User: A methionine lies among leucines and arginines on a helical face of my target, the CRISPR type III-B/RAMP module-associated protein Cmr5 from Gammaproteobacteria.

The target sequence is: MILRNQVIAQSAYSSVVAIKGPENEKKEREELLKNYATIAHKLPTMILQNGLAQATGFLLAKSAKEESVKEKAHTEMLKHLLAAFQEIDGDFKHVQNNEKFHKTIIESNLTQIMRYTREALEIAGWLRRYVQGILKIGPDGNPLEECVKKQEVQR

My starting minibinder, of 82 residues, is: SIADELLRVIRSLRRLRRRAAGDPEDRALVQYYIRQAYRAYREQRRGGSPQGAENLAALQSVARDMERTLRRRARRARRRRQ

Modelled complex:
């Protein structure tokens, strides 16, 4: 038996590892990862201040303009949110794409939107933690200050 | 009444907001729940909602969940100091 929190963490871990990609593509993926990390750090605030419907609508609007791999940060964030929701919330079991993800959210009642909002914040929290721990990228899209400081002191 | 129970939930959430002052994300989440509770309260005062009892139960549940979260964080903080 696997705990719900472990399911969310496993989904978020897989998502961040997938977007990181192989080490030999690190330079090619740098802009994608910077943009994804920026979104991951801002997402909880977007949800809490503007609401889940507006947050996912903003991501969807931005994703519509993403055409290359290095531009797909908003597309990937929605995809990773949906992937986690599919694992933990039956209302999303058969939701197949980012547009339907947003549609399900805007059609929700108060009980549903409060549940979805808590779930989204939990998912976003794990994504942010793995962005920091696996990608080593801070809120401004730069390497985490603690790692940079340690290197500077040793020099 | 459902409206009276919603006022009790709002008061409970306001107490939890004060206890969450040390963590901006916890405070923001409690504030979000306060907004939802006030929305539900206004709907009840305007003549009620078909989902009134369901909304009350959901808000009571999130208040209990938030209280457990804040208690867990307080226990971890105390252990780290020891």
């Amino acid at each position: 038996m696997i705990l719900r929190n472990q399911v969310i963490a496993q989904s978020a871990y897989s998502s961040v590892v997938a977007i990181k990609g192989p080490e030999n593509e690190k330079k090619e993926r740098e802009e994608l990862l910077k943009n994804y990390a920026t979104i991951a750090h801002k997402l909880p605030t977007m949800i809490l201040q503007n609401g889940l419907a507006q947050a996912t609508g903003f991501l969807l609007a931005k994703s519509a303009k993403e055409e290359s791999v290095k531009e797909k940060a908003h597309t990937e964030m929605l995809k990773h949110l949906l992937a986690a929701f599919q694992e933990i919330d039956g209302d999303f079991k058969h939701v197949q794409n980012n547009e339907k993800f947003h549609k399900t959210i805007i059609e929700s009642n108060l009980t549903q939107i409060m549940r979805y909002t808590r779930e989204a914040l939990e998912i976003a929290g794990w994504l942010r933690r793995y962005v920091q721990g696996i990608l080593k990228i801070g809120p401004d899209g730069n390497p985490l200050e603690e790692c940079v400081k340690k290197q500077e002191v040793q020099r | 009444s459902i409206a009276d129970e919603l006022l009790r939930v709002i008061r409970s959430l306001r107490r939890l907001r004060r206890r969450a002052a040390g963590d901006p994300e916890d405070r923001a989440l409690v504030q979000y729940y306060i907004r939802q509770a006030y929305r539900a309260y206004r709907e009840q005062r305007r003549g009620g909602s078909p989902q009134g009892a369901e909304n009350l139960a959901a808000l009571q549940s999130v208040a209990r969940d938030m209280e457990r979260t804040l208690r867990r964080r307080a226990r971890r903080a105390r252990r780290r100091r020891q």

How do they meet?

Expert: All structures and binding outcomes here come from computational prediction, not measurement. On binder helix 2, Glu25 forms a salt bridge with target Arg128, while Ala28, Leu29, Tyr32 and Arg35 gather around target Leu48. Tyr32 also hydrogen-bonds to target Thr117, and Gln36 rests on target Leu110 and Met114. On binder helix 3, Asn55 and Ala58 meet target Thr111, Leu59 meets Met114, and Asp65 pairs with target Arg118.

User: Every mutation is in the binder, and the parent sequence is the best design so far. Does asparagine in place of Gln36, which rests on target Leu110 and Met114, improve binding?

Expert: No, predicted binding is worse, and no reliable bound arrangement emerges. Asparagine keeps the amide but is one carbon shorter, so it may fall short of that hydrophobic patch.

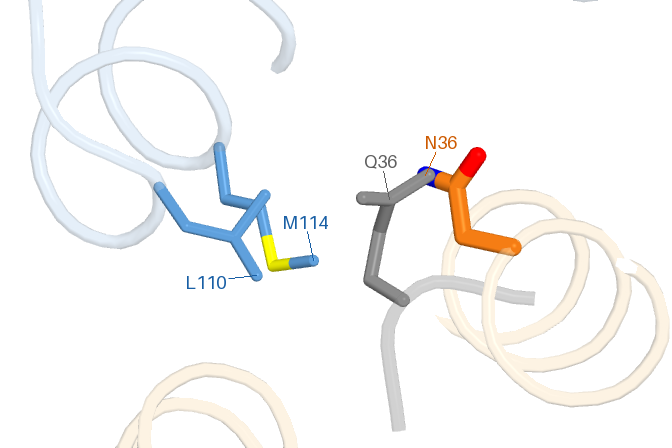
Asparagine in place of Gln36 near target Leu110 and Met114, with the old side chain gray, the new one orange and target residues blue. In every panel, a dashed line is a polar contact in that particular model; some don't hold up in repeat predictions, and the text doesn't count them.

User: Leu59 lies against target Met114. Where does valine in its place land relative to the parent?

Expert: Above it in the prediction, so Val59 is carried forward. It only grazes target Leu110 and Met114, but binder Val62 now settles on Met114, while binder Asn55 loses its hydrogen bond to target Thr111. The smaller residue may let helix 3 sit differently.

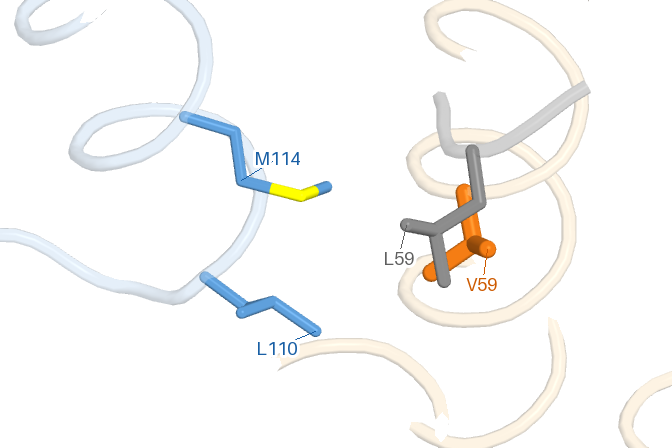
Valine in place of Leu59, beside target Leu110 and Met114.

User: Good or bad for binding: phenylalanine in place of Tyr33, a helix 2 residue that brushes target Met114 and Arg118?

Expert: Very bad, as modelled, with no dependable placement of the binder. Only a hydroxyl is removed, which suggests it matters more than those light contacts imply.

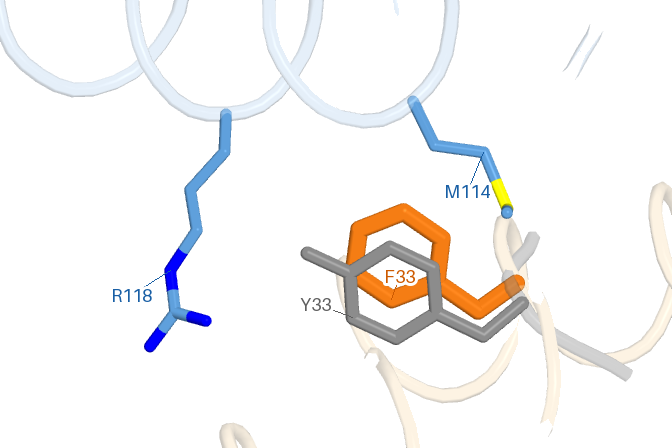
Phenylalanine in place of Tyr33, beside target Met114 and Arg118.

User: On helix 3, Asn55 leans on target Leu110 and Val62 on target Met114. Do aspartate in place of Asn55 and tyrosine in place of Val62 help the binder stick?

Expert: No, predicted binding is far worse, and the docking is uncertain. A charge beside leucine or a bulky ring beside methionine could be responsible, but this design cannot separate them.

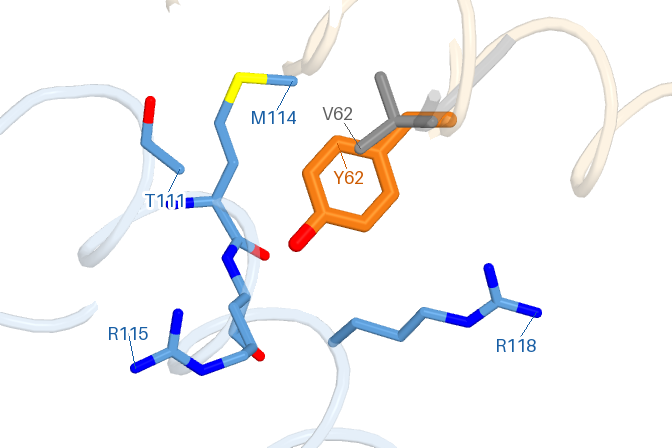
Tyrosine in place of Val62, with target Thr111, Met114, Arg115 and Arg118.

User: Where does leucine in place of Gln36, over target Leu110 and Met114, land relative to the parent?

Expert: Below it, by prediction. Leucine covers the same residues, so the contacts do not explain the drop. A greasier side chain is not automatically an advantage on a greasy patch.

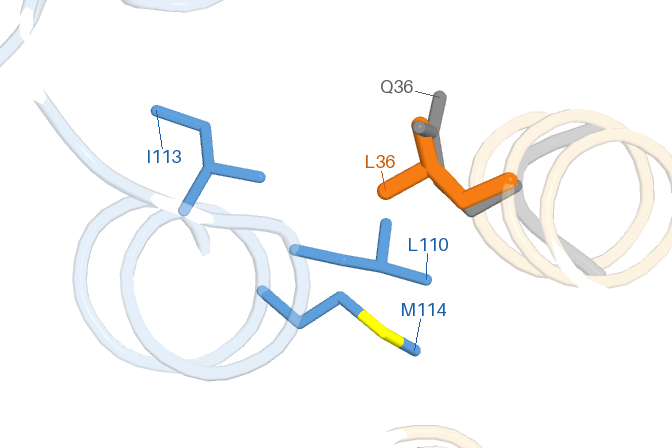
Leucine in place of Gln36, with target Leu110, Ile113 and Met114.

User: Tyr33 skims target Met114 and Arg118, and Asp65 now only skims Arg118. Good or bad: glutamate in place of each?

Expert: Very bad for computed binding, and no clear complex forms. Acids might seem suited to an arginine, but trading an aromatic ring for a charge near Met114 may be costly. Neither mutation can be blamed alone.

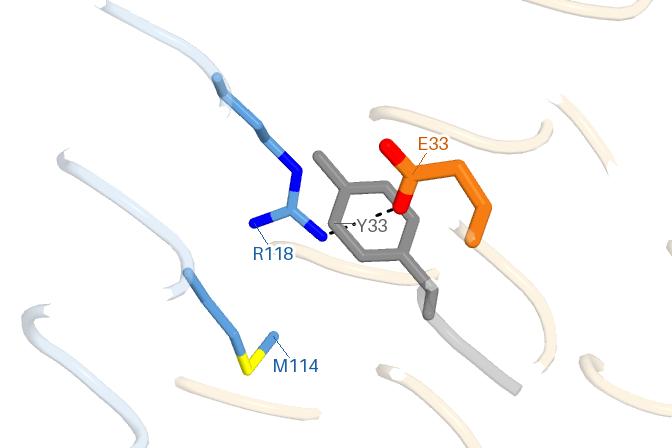
Glutamate in place of Tyr33, near target Met114 and Arg118.

User: Glu25 pairs with target Arg128, and Gln36 lies on target Leu110 and Met114. Do phenylalanine in place of Glu25 and methionine in place of Gln36 strengthen binding?

Expert: No, they are expected to weaken it. Phe25 exchanges the salt bridge for contact with target Pro44 and Leu48, while Met36 keeps glutamine's partners. The added nonpolar contact apparently fails to offset a cost at one or both positions.

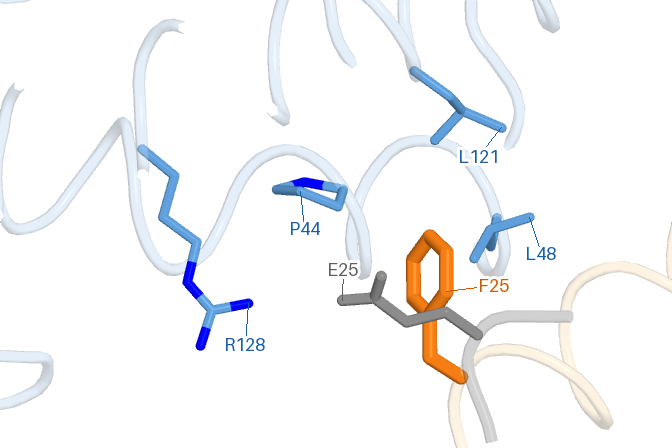
Phenylalanine in place of Glu25, with target Pro44, Leu48, Leu121 and Arg128.

User: Ala28 sits against target Leu48. Where does the design with leucine in its place land?

Expert: Below the parent in predicted binding. Leu28 reaches target Leu48 and Gln49, binder Asn55 regains its hydrogen bond to target Thr111, and binder Asp65 its salt bridge to target Arg118. These gains do not explain the loss, though extra bulk may seat helix 2 less comfortably.

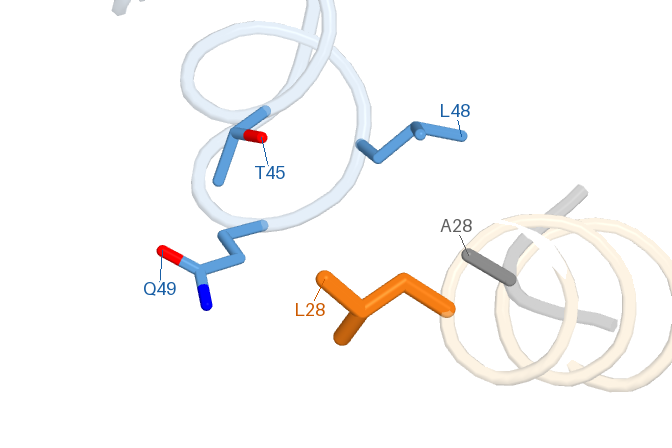
Leucine in place of Ala28, with target Thr45, Leu48 and Gln49.

User: Good or bad: tryptophan in place of Glu25, the partner of target Arg128, with isoleucine in place of Gln36, which covers target Leu110 and Met114?

Expert: Very bad in the prediction, which finds no trustworthy binding position. Tryptophan is bulky and isoleucine branches close to the backbone, so either might disturb the fit of helix 2.

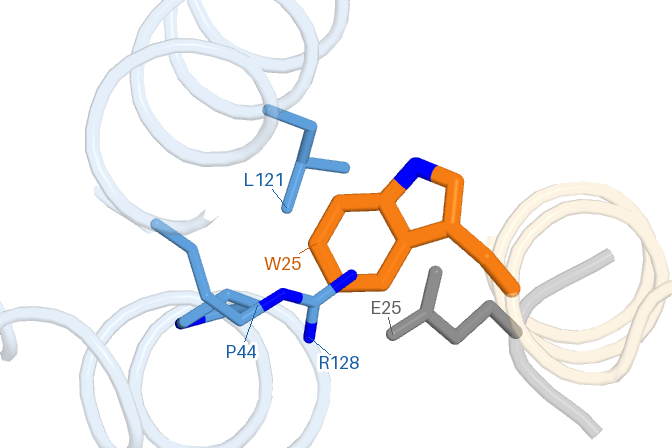
Tryptophan in place of Glu25, with target Pro44, Leu121 and Arg128.

User: Gln36 contacts target Leu110 and Met114, and Glu54 on helix 3 grazes target Asn109 and Thr111. Do methionine in place of Gln36 and histidine in place of Glu54 improve binding?

Expert: No, modelled binding worsens. Met36 holds Met114 but not Leu110, and His54 just reaches Thr111, to which binder Asn55 hydrogen-bonds again. Reduced coverage of Leu110 may contribute, although the two mutations are confounded.

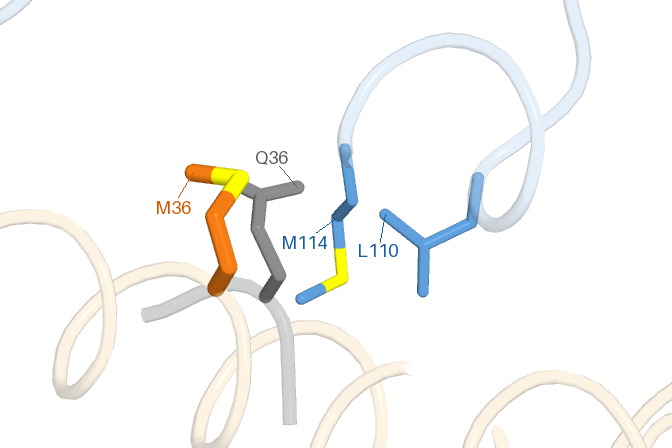
Methionine in place of Gln36, beside target Leu110 and Met114.

User: Where does glycine in place of Ala28, which rests on target Leu48, land relative to the parent?

Expert: Above it, as computed, so Gly28 joins Val59 in the parent sequence. Glycine scarcely meets Leu48, but binder Tyr32 gains contact with target Met114. Although glycine usually destabilizes helices, removing the methyl group may let this one settle more favorably against the target.

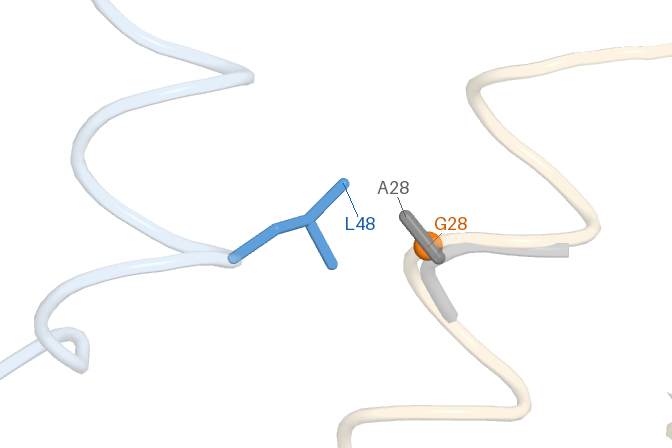
Glycine in place of Ala28, beside target Leu48.

User: Good or bad: glycine in place of Val62, which presses on target Met114?

Expert: Bad, according to the prediction. Gly62 hardly reaches Met114, and binder Tyr32 loses that contact too, although binder Asp65 now lies against target Arg118 in a salt bridge. Lost packing around the methionine, or a floppier helix, probably outweighs the charge pair.

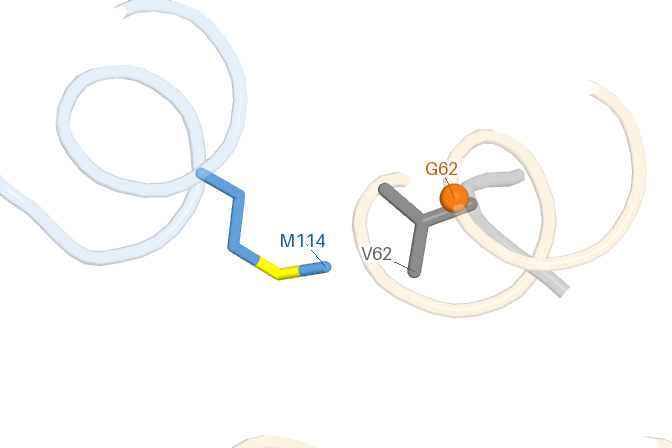
Glycine in place of Val62, beside target Met114.

User: Glu25 pairs with target Arg128, and Val59 brushes target Leu110 and Met114. Do leucine in place of Glu25 and alanine in place of Val59 make the binder stick better?

Expert: No, predicted binding is far worse. Leu25 trades the salt bridge for target Pro44, Ala59 keeps only a faint touch on Met114, and binder Leu29 gains target Leu121. Alanine may underfill the hydrophobic patch, but this design does not isolate it.

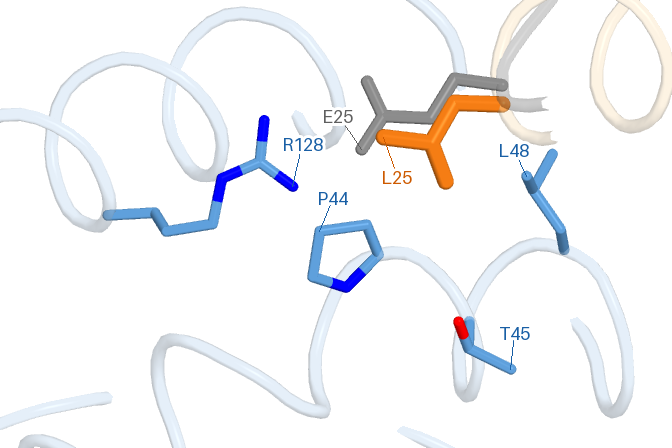
Leucine in place of Glu25, with target Pro44, Thr45, Leu48 and Arg128.

User: Tyr32 lies on target Met114 and Thr117, hydrogen-bonding to the latter, and Gln36 lies on target Leu110 and Met114. Where does leucine in place of both land?

Expert: On par in the prediction, so the parent stays. Leu32 contacts Thr117 without the hydrogen bond, Leu36 keeps glutamine's partners, and binder Arg35 gains a hydrogen bond to the backbone of target Gln49. That bond may help compensate for what tyrosine supplies.

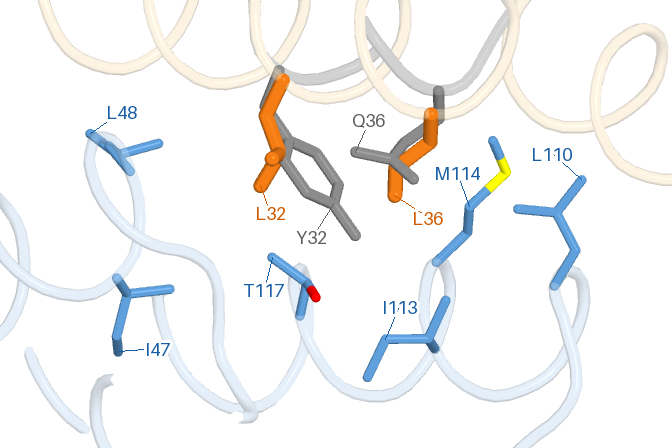
Leucines in place of Tyr32 and Gln36, with target Ile47, Leu48, Leu110, Ile113, Met114 and Thr117.

User: Ala40 on helix 2 grazes target Leu110, and Val59 grazes both Leu110 and Met114. Good or bad: valine in place of Ala40 with leucine in place of Val59?

Expert: Good for predicted binding, and both enter the parent sequence. Val40 still only brushes Leu110, while the restored Leu59 sits firmly on Leu110 and Met114. Since valine beats leucine at 59 in the starting design, the best size there may depend on its surroundings, or Val40 may supply the gain.

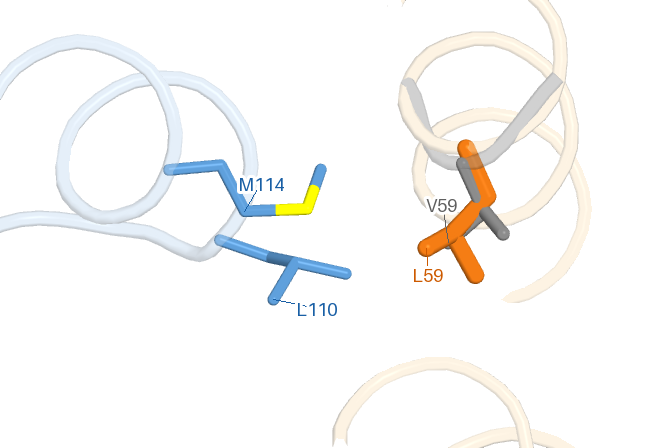
Leucine in place of Val59, beside target Leu110 and Met114.

User: In this parent, Tyr33 rests against target Met114. Does phenylalanine in its place improve binding?

Expert: No, computed binding is far worse. The ring still meets Met114, but binder Tyr32 loses its contact there. The same result in two parents points to a role for the hydroxyl, perhaps in positioning helix 2.

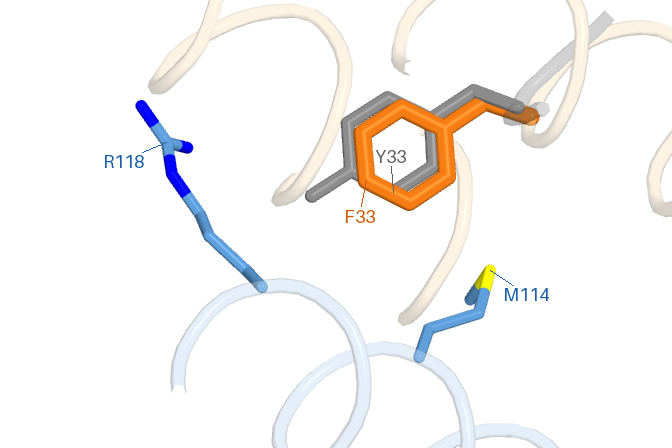
Phenylalanine in place of Tyr33, with target Met114 and Arg118.

User: Where does leucine in place of Glu25, the salt-bridge partner of target Arg128, land on its own?

Expert: About level in predicted binding, so Glu25 stays. Leucine lightly touches target Pro44, Leu48 and Arg128. The salt bridge seems dispensable, which casts suspicion on Ala59 in the earlier pairing, although the parent differs.

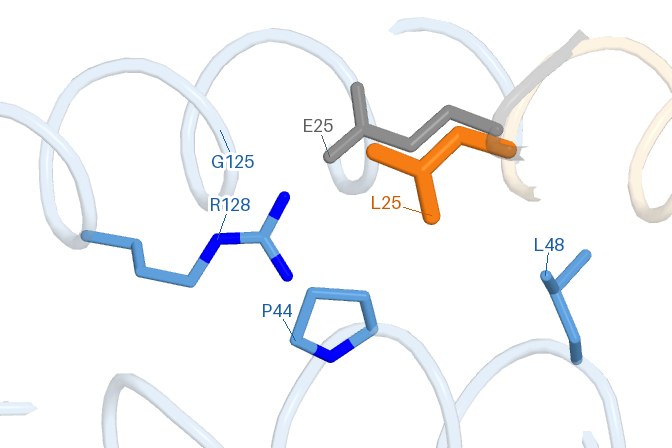
Leucine in place of Glu25, with target Pro44, Leu48, Gly125 and Arg128.

User: Good or bad: isoleucine in place of Gly28, which just reaches target Leu48?

Expert: Very bad, as modelled. Ile28 presses on Leu48, and binder Glu25 gains a salt bridge with target Arg129. As with leucine here, more contact accompanies a poorer result, suggesting that a large side chain props the helix out of its preferred position.

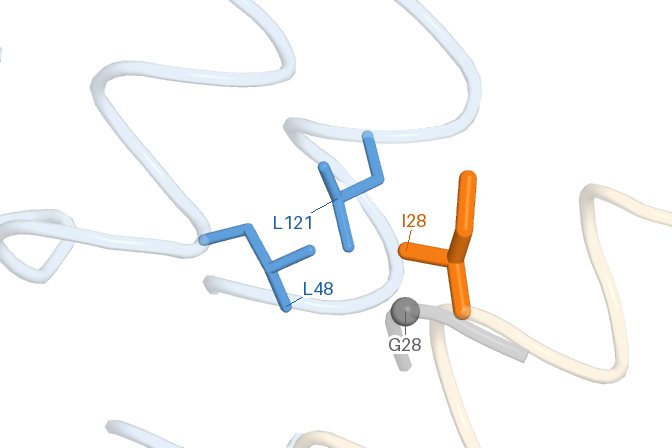
Isoleucine in place of Gly28, beside target Leu48 and Leu121.

User: Leu29 on helix 2 now lies against target Arg118. Does tyrosine in its place make the binder stick better?

Expert: Yes, predicted binding improves, and Tyr29 is kept. It spans target Leu48 and Leu121, binder Tyr32 shifts from target Met114 to Leu48, and binder Tyr33 hydrogen-bonds to the target backbone at Met114 and Arg118. Binder Asn55 and Ala58 lose their packing on target Leu110 and Thr111, respectively. The broad ring may fit the leucines better and align the Tyr33 hydroxyl with its partners.

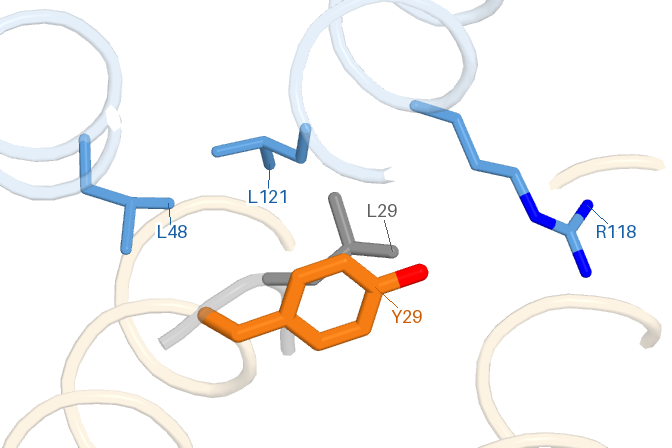
Tyrosine in place of Leu29, with target Leu48, Arg118 and Leu121.

User: Which design is best overall?

Expert: That one, which has a confidently modelled interface and is predicted to bind far better than the start. It carries glycine in place of Ala28, tyrosine in place of Leu29 and valine in place of Ala40, with position 59 back to leucine.

Its sequence is: SIADELLRVIRSLRRLRRRAAGDPEDRGYVQYYIRQAYRVYREQRRGGSPQGAENLAALQSVARDMERTLRRRARRARRRRQ

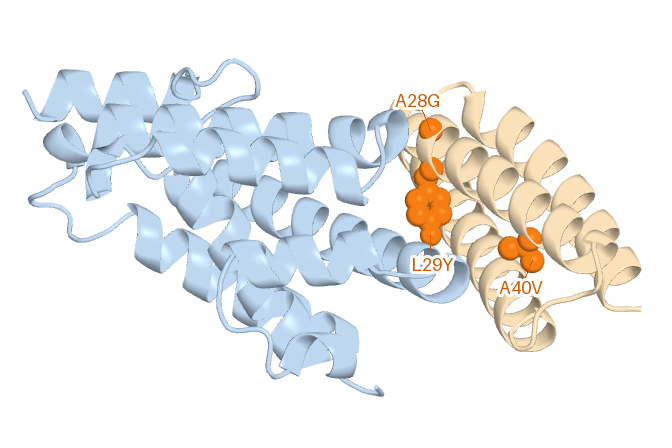
The whole final complex, with the target pale blue, the binder pale orange and side chains that differ from the start as orange spheres.

User: What does this target want from a binder?

Expert: The predictions favor two helices covering the target's hydrophobic surface. Near target Leu48 and Leu121, they favor a tiny residue at binder position 28 and tyrosine at 29. Around target Leu110 and Met114, they favor tyrosine with its hydroxyl at 33, glutamine at 36, and medium-sized nonpolar residues, with Val40 and Leu59 supported only as a pair. Binder Val62 is also worth keeping, and ends up against target Arg118 alongside polar contacts from binder Ser61 and Asp65.

There is some latitude in the binder: Glu25 tolerates leucine, as do Tyr32 and Gln36 when changed together. The predictions disfavor bulk at 28, phenylalanine at 33, glycine at 62, and asparagine or leucine alone at 36. Extra contacts and salt bridges appear to count for less than side chains sized to let both helices settle on the target.